Shaping a minibinder against a bacterial cupin

Our target is a cupin domain-containing protein from Gammaproteobacteria. The site is mostly beta strand, with adjoining loops and a short helix, and it mixes hydrophobic side chains with charged and polar ones.

Here is the target sequence: MPVKHIFSFDSLQNQAGQSVTAPAEVMLGGNPVTTDWPAFDSADGRVSIGIWESEEYHKIKQHPNEMEYCYILEGTVRISDKEGNSQEFSQGQAFIVQPGFDGVWESLGKVRKHYIICQCN

And here is the starting minibinder, 89 residues long: GEGERERIREEARRVLEEVLEMMSGDPELAEIVKSVMLKVIRREPEAALRFLRELREEPLTAEEIYWAVLDFVAAVVRARPGYDRRWSR

Modelled complex:
Amino acid sequence: MPVKHIFSFDSLQNQAGQSVTAPAEVMLGGNPVTTDWPAFDSADGRVSIGIWESEEYHKIKQHPNEMEYCYILEGTVRISDKEGNSQEFSQGQAFIVQPGFDGVWESLGKVRKHYIICQCN
Amino acid sequence: GEGERERIREEARRVLEEVLEMMSGDPELAEIVKSVMLKVIRREPEAALRFLRELREEPLTAEEIYWAVLDFVAAVVRARPGYDRRWSR
């Protein structure tokens, strides 16, 4: 029996997910179509949690007022800012995109992640 | 009308070529800027033209132009009616 106040991400594994197509204007390369499996969205819209998956996917990424926690389940991400800093994260690694981030997200081939996005304004 | 918007697109493309010549020292960044701005010109020609004219008048490096363009494009997309927050994921 499912527990009323406990949600397992395993319940998402058999769902088709939601296709999301990024606008062509923000794409720097790769496939603009990604898949989203929402796990939680707060009633006030300030918190979103789920699973996200892309193929090769290179785009402009801005988080003016949002924090995003990423845990990489599969693949490699390169994240770069306008100061020339660049870091790669692979399966089993986690990182935070902090509010004020202005840069580029690169999925280097297939990437799957857990995400937590919080409005911080 | 559409005829006026197409004339604006033509002018924006001309100004874009001037901006791209300012980026002659970094052809890889220039190609990215060209690709992105042509897409914005198609959809938002008036905003693109205003932006490109302002950008042309500043003594910017190729890298400064590149980031200014990326910031502009993200702002245009974020302001779009029907903006989907999942696009930022």

The structures and binding effects we discuss are all inferred by computation, and none has been observed in an experiment.

At the outset, the binder lays its fourth helix across target V26, L28, I60 and Q62. Its second helix meets target A24 and E25, and its C-terminal tail runs past target K59 and K61 to Y115. Every swap is made in the binder, and each mutant is built on and compared with the reference, the best design so far.

We begin with Y66H, which is predicted to bind more weakly. In the fourth helix, the tyrosine only grazes target L28 and V104, and the histidine makes no lasting contact. Even light cover of these hydrophobic residues may be worth something. We keep the starting design.

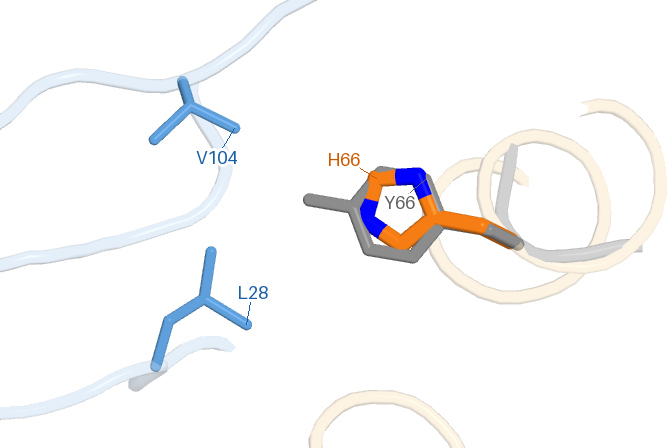
Y66H beside target L28 and V104, with the old side chain in gray, the new one in orange and target residues in blue. Throughout, dashed lines are the polar contacts of just the one model drawn; the discussion ignores those that don't recur across predictions.

For V40I/R89G, the predicted effect is negative. In the second helix, isoleucine leans on target E25 just as valine does. At the tail's end, R89 forms a salt bridge with target D36, hydrogen bonds to Y115 and lies against Y115 and I117, whereas glycine offers only a backbone hydrogen bond to target K61. Losing the arginine is the likelier cause, though the swaps are not tested separately.

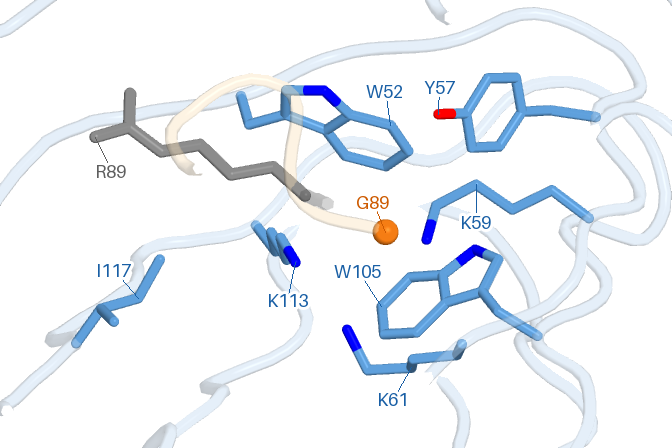
R89G with target W52, K59, K61 and I117.

V77R/R89Y is predicted to be strongly deleterious. The model cannot place this binder reliably, so there are no new contacts to read. We know what is given up: the R89 interactions, and the fit of binder V77, in the fourth helix, against target P23 and V26. A long, charged arginine seems ill suited to that hydrophobic patch, but either swap could be responsible.

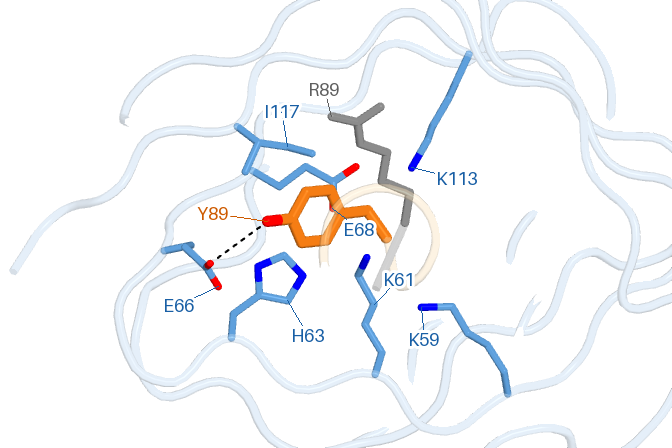
R89Y with target K59, K61, E68 and I117.

Next comes L70H, expected to reduce affinity. From the fourth helix, leucine rests against target L28 and I60. Histidine keeps I60, reaches G103 and hydrogen bonds to D102, but lets go of L28, and binder D71 loses its hydrogen bond to target Q62. The new polar contact apparently does not repay the lost hydrophobic fit.

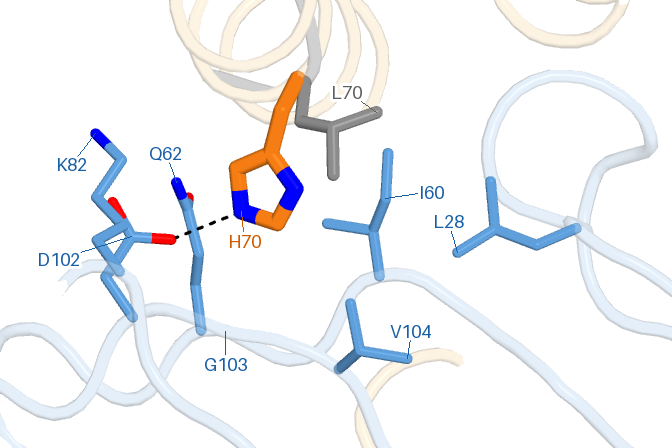
L70H among target L28, I60, D102 and G103.

R43D is predicted to bind more weakly. The arginine, in the second helix, makes only glancing contact with target E25, but aspartate puts a negative charge beside that glutamate. Repulsion is a reasonable explanation, and the starting design remains our reference.

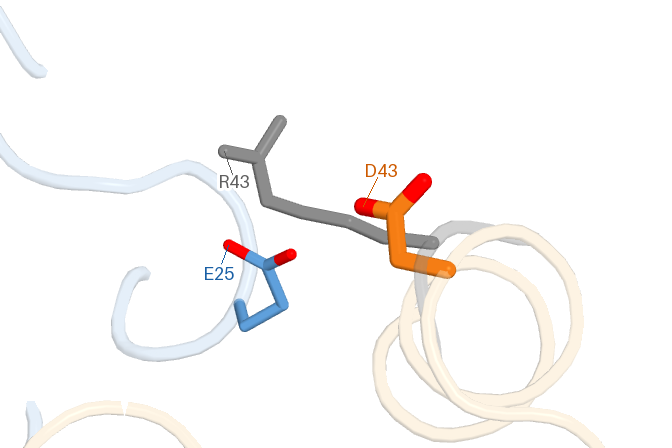
R43D next to target E25.

With G25D, the prediction is neutral. This binder loop position has no steady contact with the target as either glycine or aspartate, so the added charge has no partner there. We do not carry it forward.

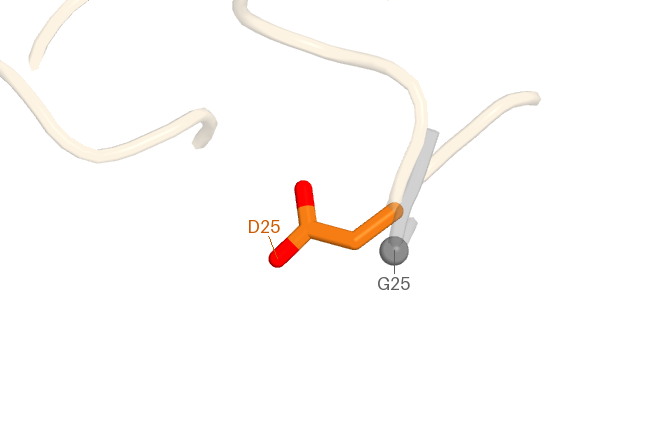
G25D, with no target residue close enough to be drawn.

V73Y is expected to reduce affinity sharply. The valine, on the fourth helix, nestles among target E25, V26 and I60, and with tyrosine no dependable binding arrangement emerges. The ring is probably too large for this space.

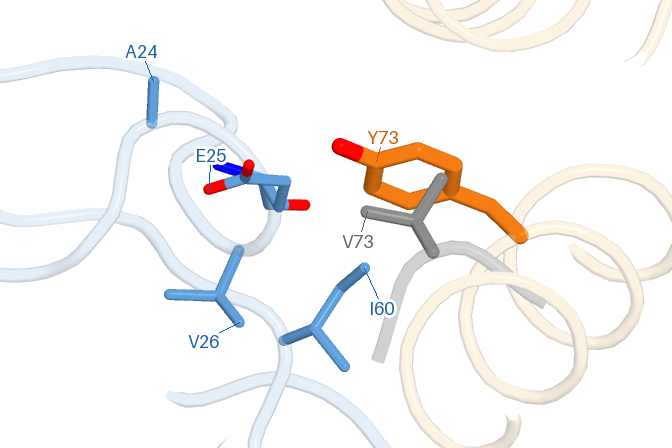
V73Y with target A24, E25, V26 and I60.

S88D leaves predicted binding about where it is. In the tail, serine hydrogen bonds through its backbone to target K59 and K61, and aspartate forms salt bridges with those same lysines. That looks attractive, but exposed charges are already well served by water, which may be why the trade brings nothing. The reference stays.

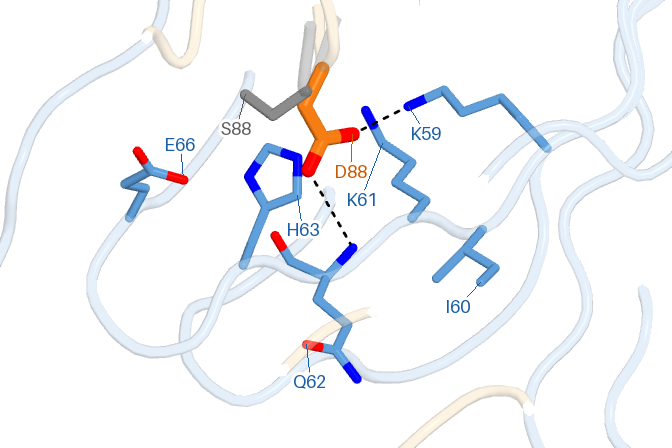
S88D near target K59 and K61.

A74G/R85K is predicted to bind more tightly. In the fourth helix, alanine presses against target Q62, while glycine hardly reaches it. Around that spot, binder L70 gains a backbone hydrogen bond to Q62 and binder R78 settles against it, although binder D71 loses its own bond to it. In the tail, R85 pairs with target E66 and hydrogen bonds to the backbone of G45; lysine instead makes a salt bridge with target D41 and a hydrogen bond to S48. Extra room for Q62 or the new tail partners could explain the gain, and we cannot divide the credit. This mutant becomes the reference.

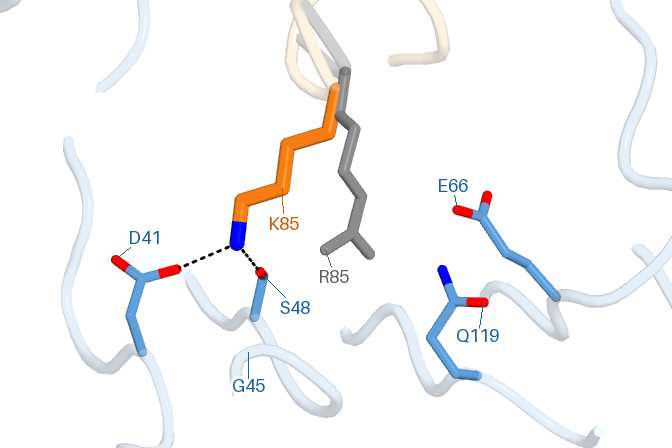
R85K with target D41, G45, S48 and E66.

R14A is predicted to be neutral. Neither side chain engages the target from this position in the first helix, so the interface has little to lose or gain. We retain the arginine.

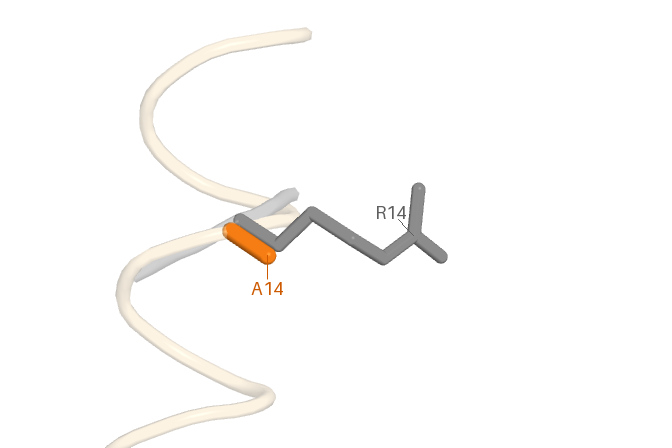
R14A, which has no target residue near enough to show.

For A75K, we expect essentially unchanged affinity. Both residues merely brush target Q62 from the fourth helix. Binder D71 gains a backbone hydrogen bond to Q62 and loses its salt bridge with target K82, changes that may offset each other. This swap is set aside too.

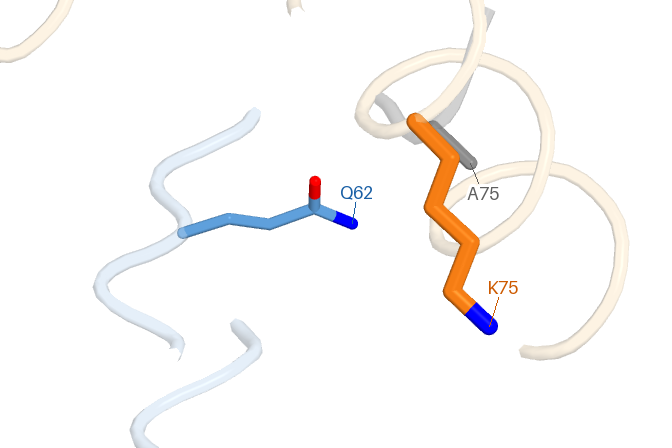
A75K beside target Q62.

The predicted effect of W67F/V73M is strongly negative. Tryptophan, on the fourth helix, spreads across target D81, K82, G103 and V104, while the smaller phenylalanine reaches just K82 and D102. Methionine keeps the valine's contacts with target E25 and I60 and adds V26, but binder L70 comes away from target L28, and binder V77 from target V26. Lost aromatic surface and crowding at position 73 could both disturb the seating of the helix. Crowding would also fit V73Y, although here neither swap is isolated.

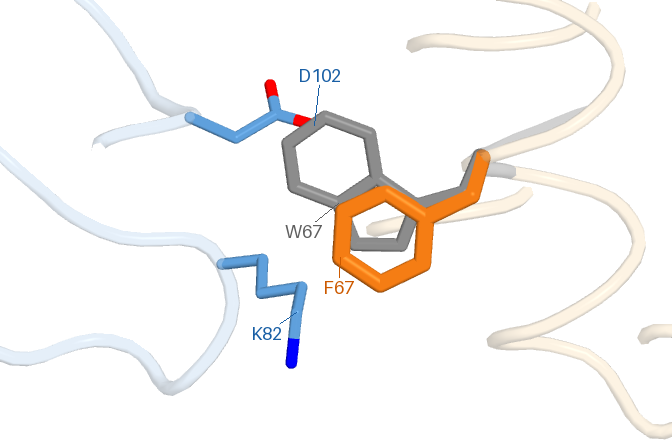
W67F with target K82 and D102, the old binder laid onto the new pose.

K39S/Y66K is predicted to be deleterious. In the second helix, K39 lies along target A24 and E25, and the shorter serine reaches only E25. Lysine at 66, like histidine before it, loses the light touch on target L28 and V104. Binder W67 also slips off target V104, and binder V77 off target P23. Both swaps plausibly thin the packing, so the reference is still A74G/R85K.

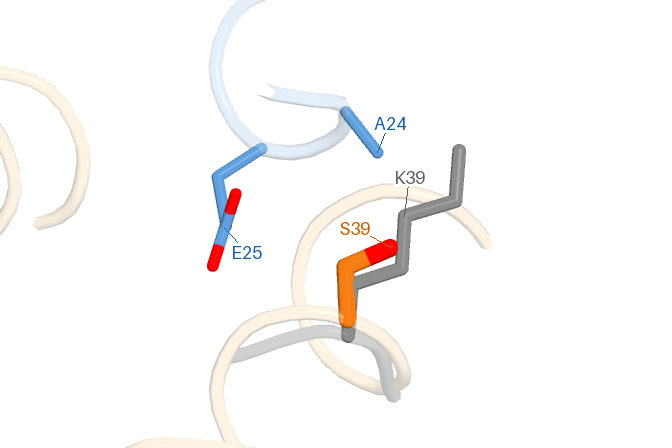
K39S alongside target A24 and E25.

D71S is expected to enhance affinity. The aspartate, in the fourth helix, has a salt bridge with target K82 but sits close to the like charge of target D102. Serine gives up the bridge, hydrogen bonds to D102 and makes a backbone hydrogen bond to target Q62. Binder A75 gains a backbone bond to Q62 as well, while binder L70 loses one. Turning a repulsion into a hydrogen bond seems to outweigh the lost ion pair. We add D71S to the reference.

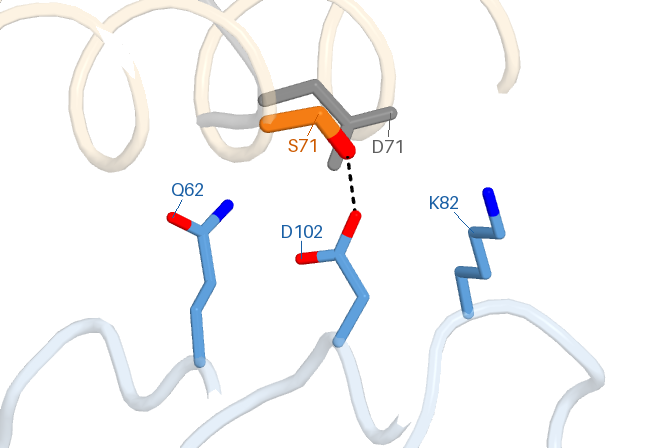
D71S among target Q62, K82 and D102.

S71K/R78N is predicted to bind more weakly. You might expect lysine to pair with target D102, but it keeps only the backbone bond to Q62, and the serine's bond to D102 disappears. Further along the helix, asparagine still hydrogen bonds to target Q62 but lacks the arginine's long reach over Q62 and P64. Either loss could matter, and we keep S71 and R78.

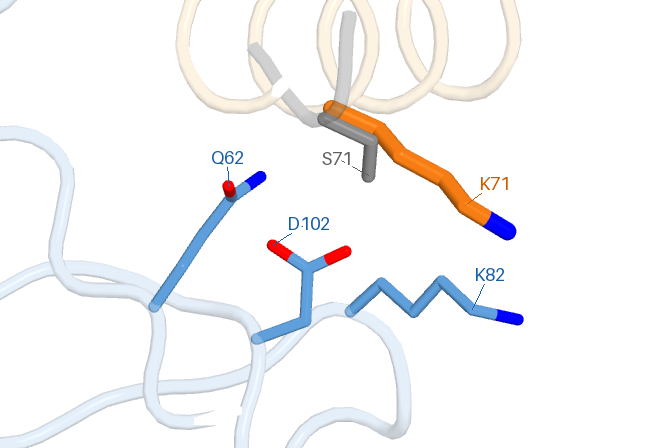
S71K with target Q62, K82 and D102.

A79S/S88A makes no appreciable difference to predicted binding. Position 79, in the fourth helix, stays clear of the target either way, and alanine at 88 preserves the backbone hydrogen bond to target K61. Together with S88D, this suggests that the side chain at 88 matters little. The reference is unchanged.

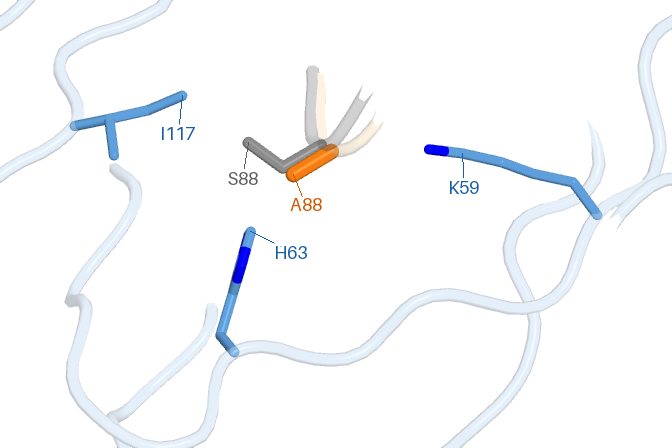
S88A near target K59, H63 and I117.

G74V is predicted to bind much more weakly. Glycine only skims target I60 and Q62, and valine makes fuller contact with both. However, binder S71 loses its hydrogen bonds to target Q62 and D102, and binder A75 loses its backbone bond to Q62. The branched side chain seems to wedge the helix away from these partners, so filling an apparent gap can be costly.

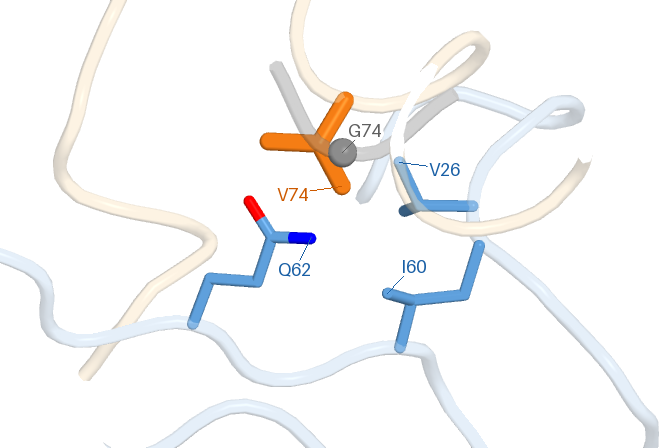
G74V with target V26, I60 and Q62.

For V77P, the predicted effect is negative. Proline touches target P23 and V26 just as valine does, so the contacts do not explain the result. It lacks a backbone amide hydrogen, however, and may strain the fourth helix. We keep the valine.

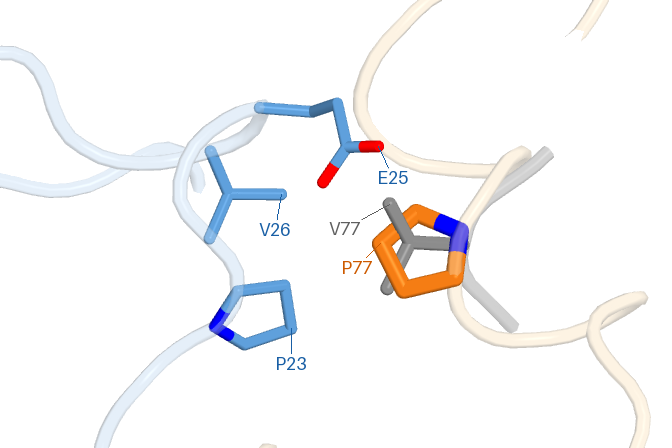
V77P against target P23, E25 and V26.

The best design overall is therefore D71S/A74G/R85K. It has a confidently modelled interface and is predicted to bind much more tightly than the starting design.

Its sequence is: GEGERERIREEARRVLEEVLEMMSGDPELAEIVKSVMLKVIRREPEAALRFLRELREEPLTAEEIYWAVLSFVGAVVRARPGYDKRWSR

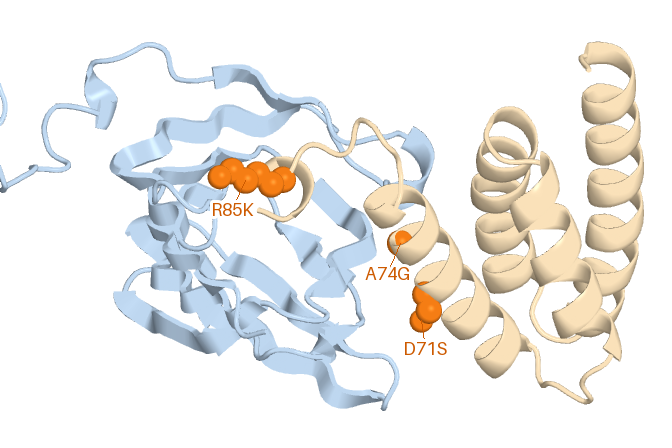
The final complex, with the target in pale blue, the binder in pale orange and the side chains that differ from the start as orange spheres.

So what does this target want from a binder? The predictions favor a closely fitted fourth helix, with leucine at 70 against target L28 and I60, and compact valines at 73 and 77 against target I60, V26 and P23. They favor tyrosine at 66 and, on the evidence of paired swaps, a broad tryptophan at 67. Near target Q62 and D102, small residues do best: an uncharged hydrogen bonder at 71, and glycine at 74.

Around that core, the favored design keeps long basic side chains: binder K39 and R43 near target E25, R78 over target Q62 and P64, K85 at target D41, and R89 at target D36 and Y115. Most of these are tested only in pairs, so their individual worth is less certain. Binder positions 14, 25, 75, 79 and 88 tolerate the swaps tried. What the predictions argue against is bulk at 73 or 74, histidine at 70, proline at 77, and acidic residues facing target E25 or D102.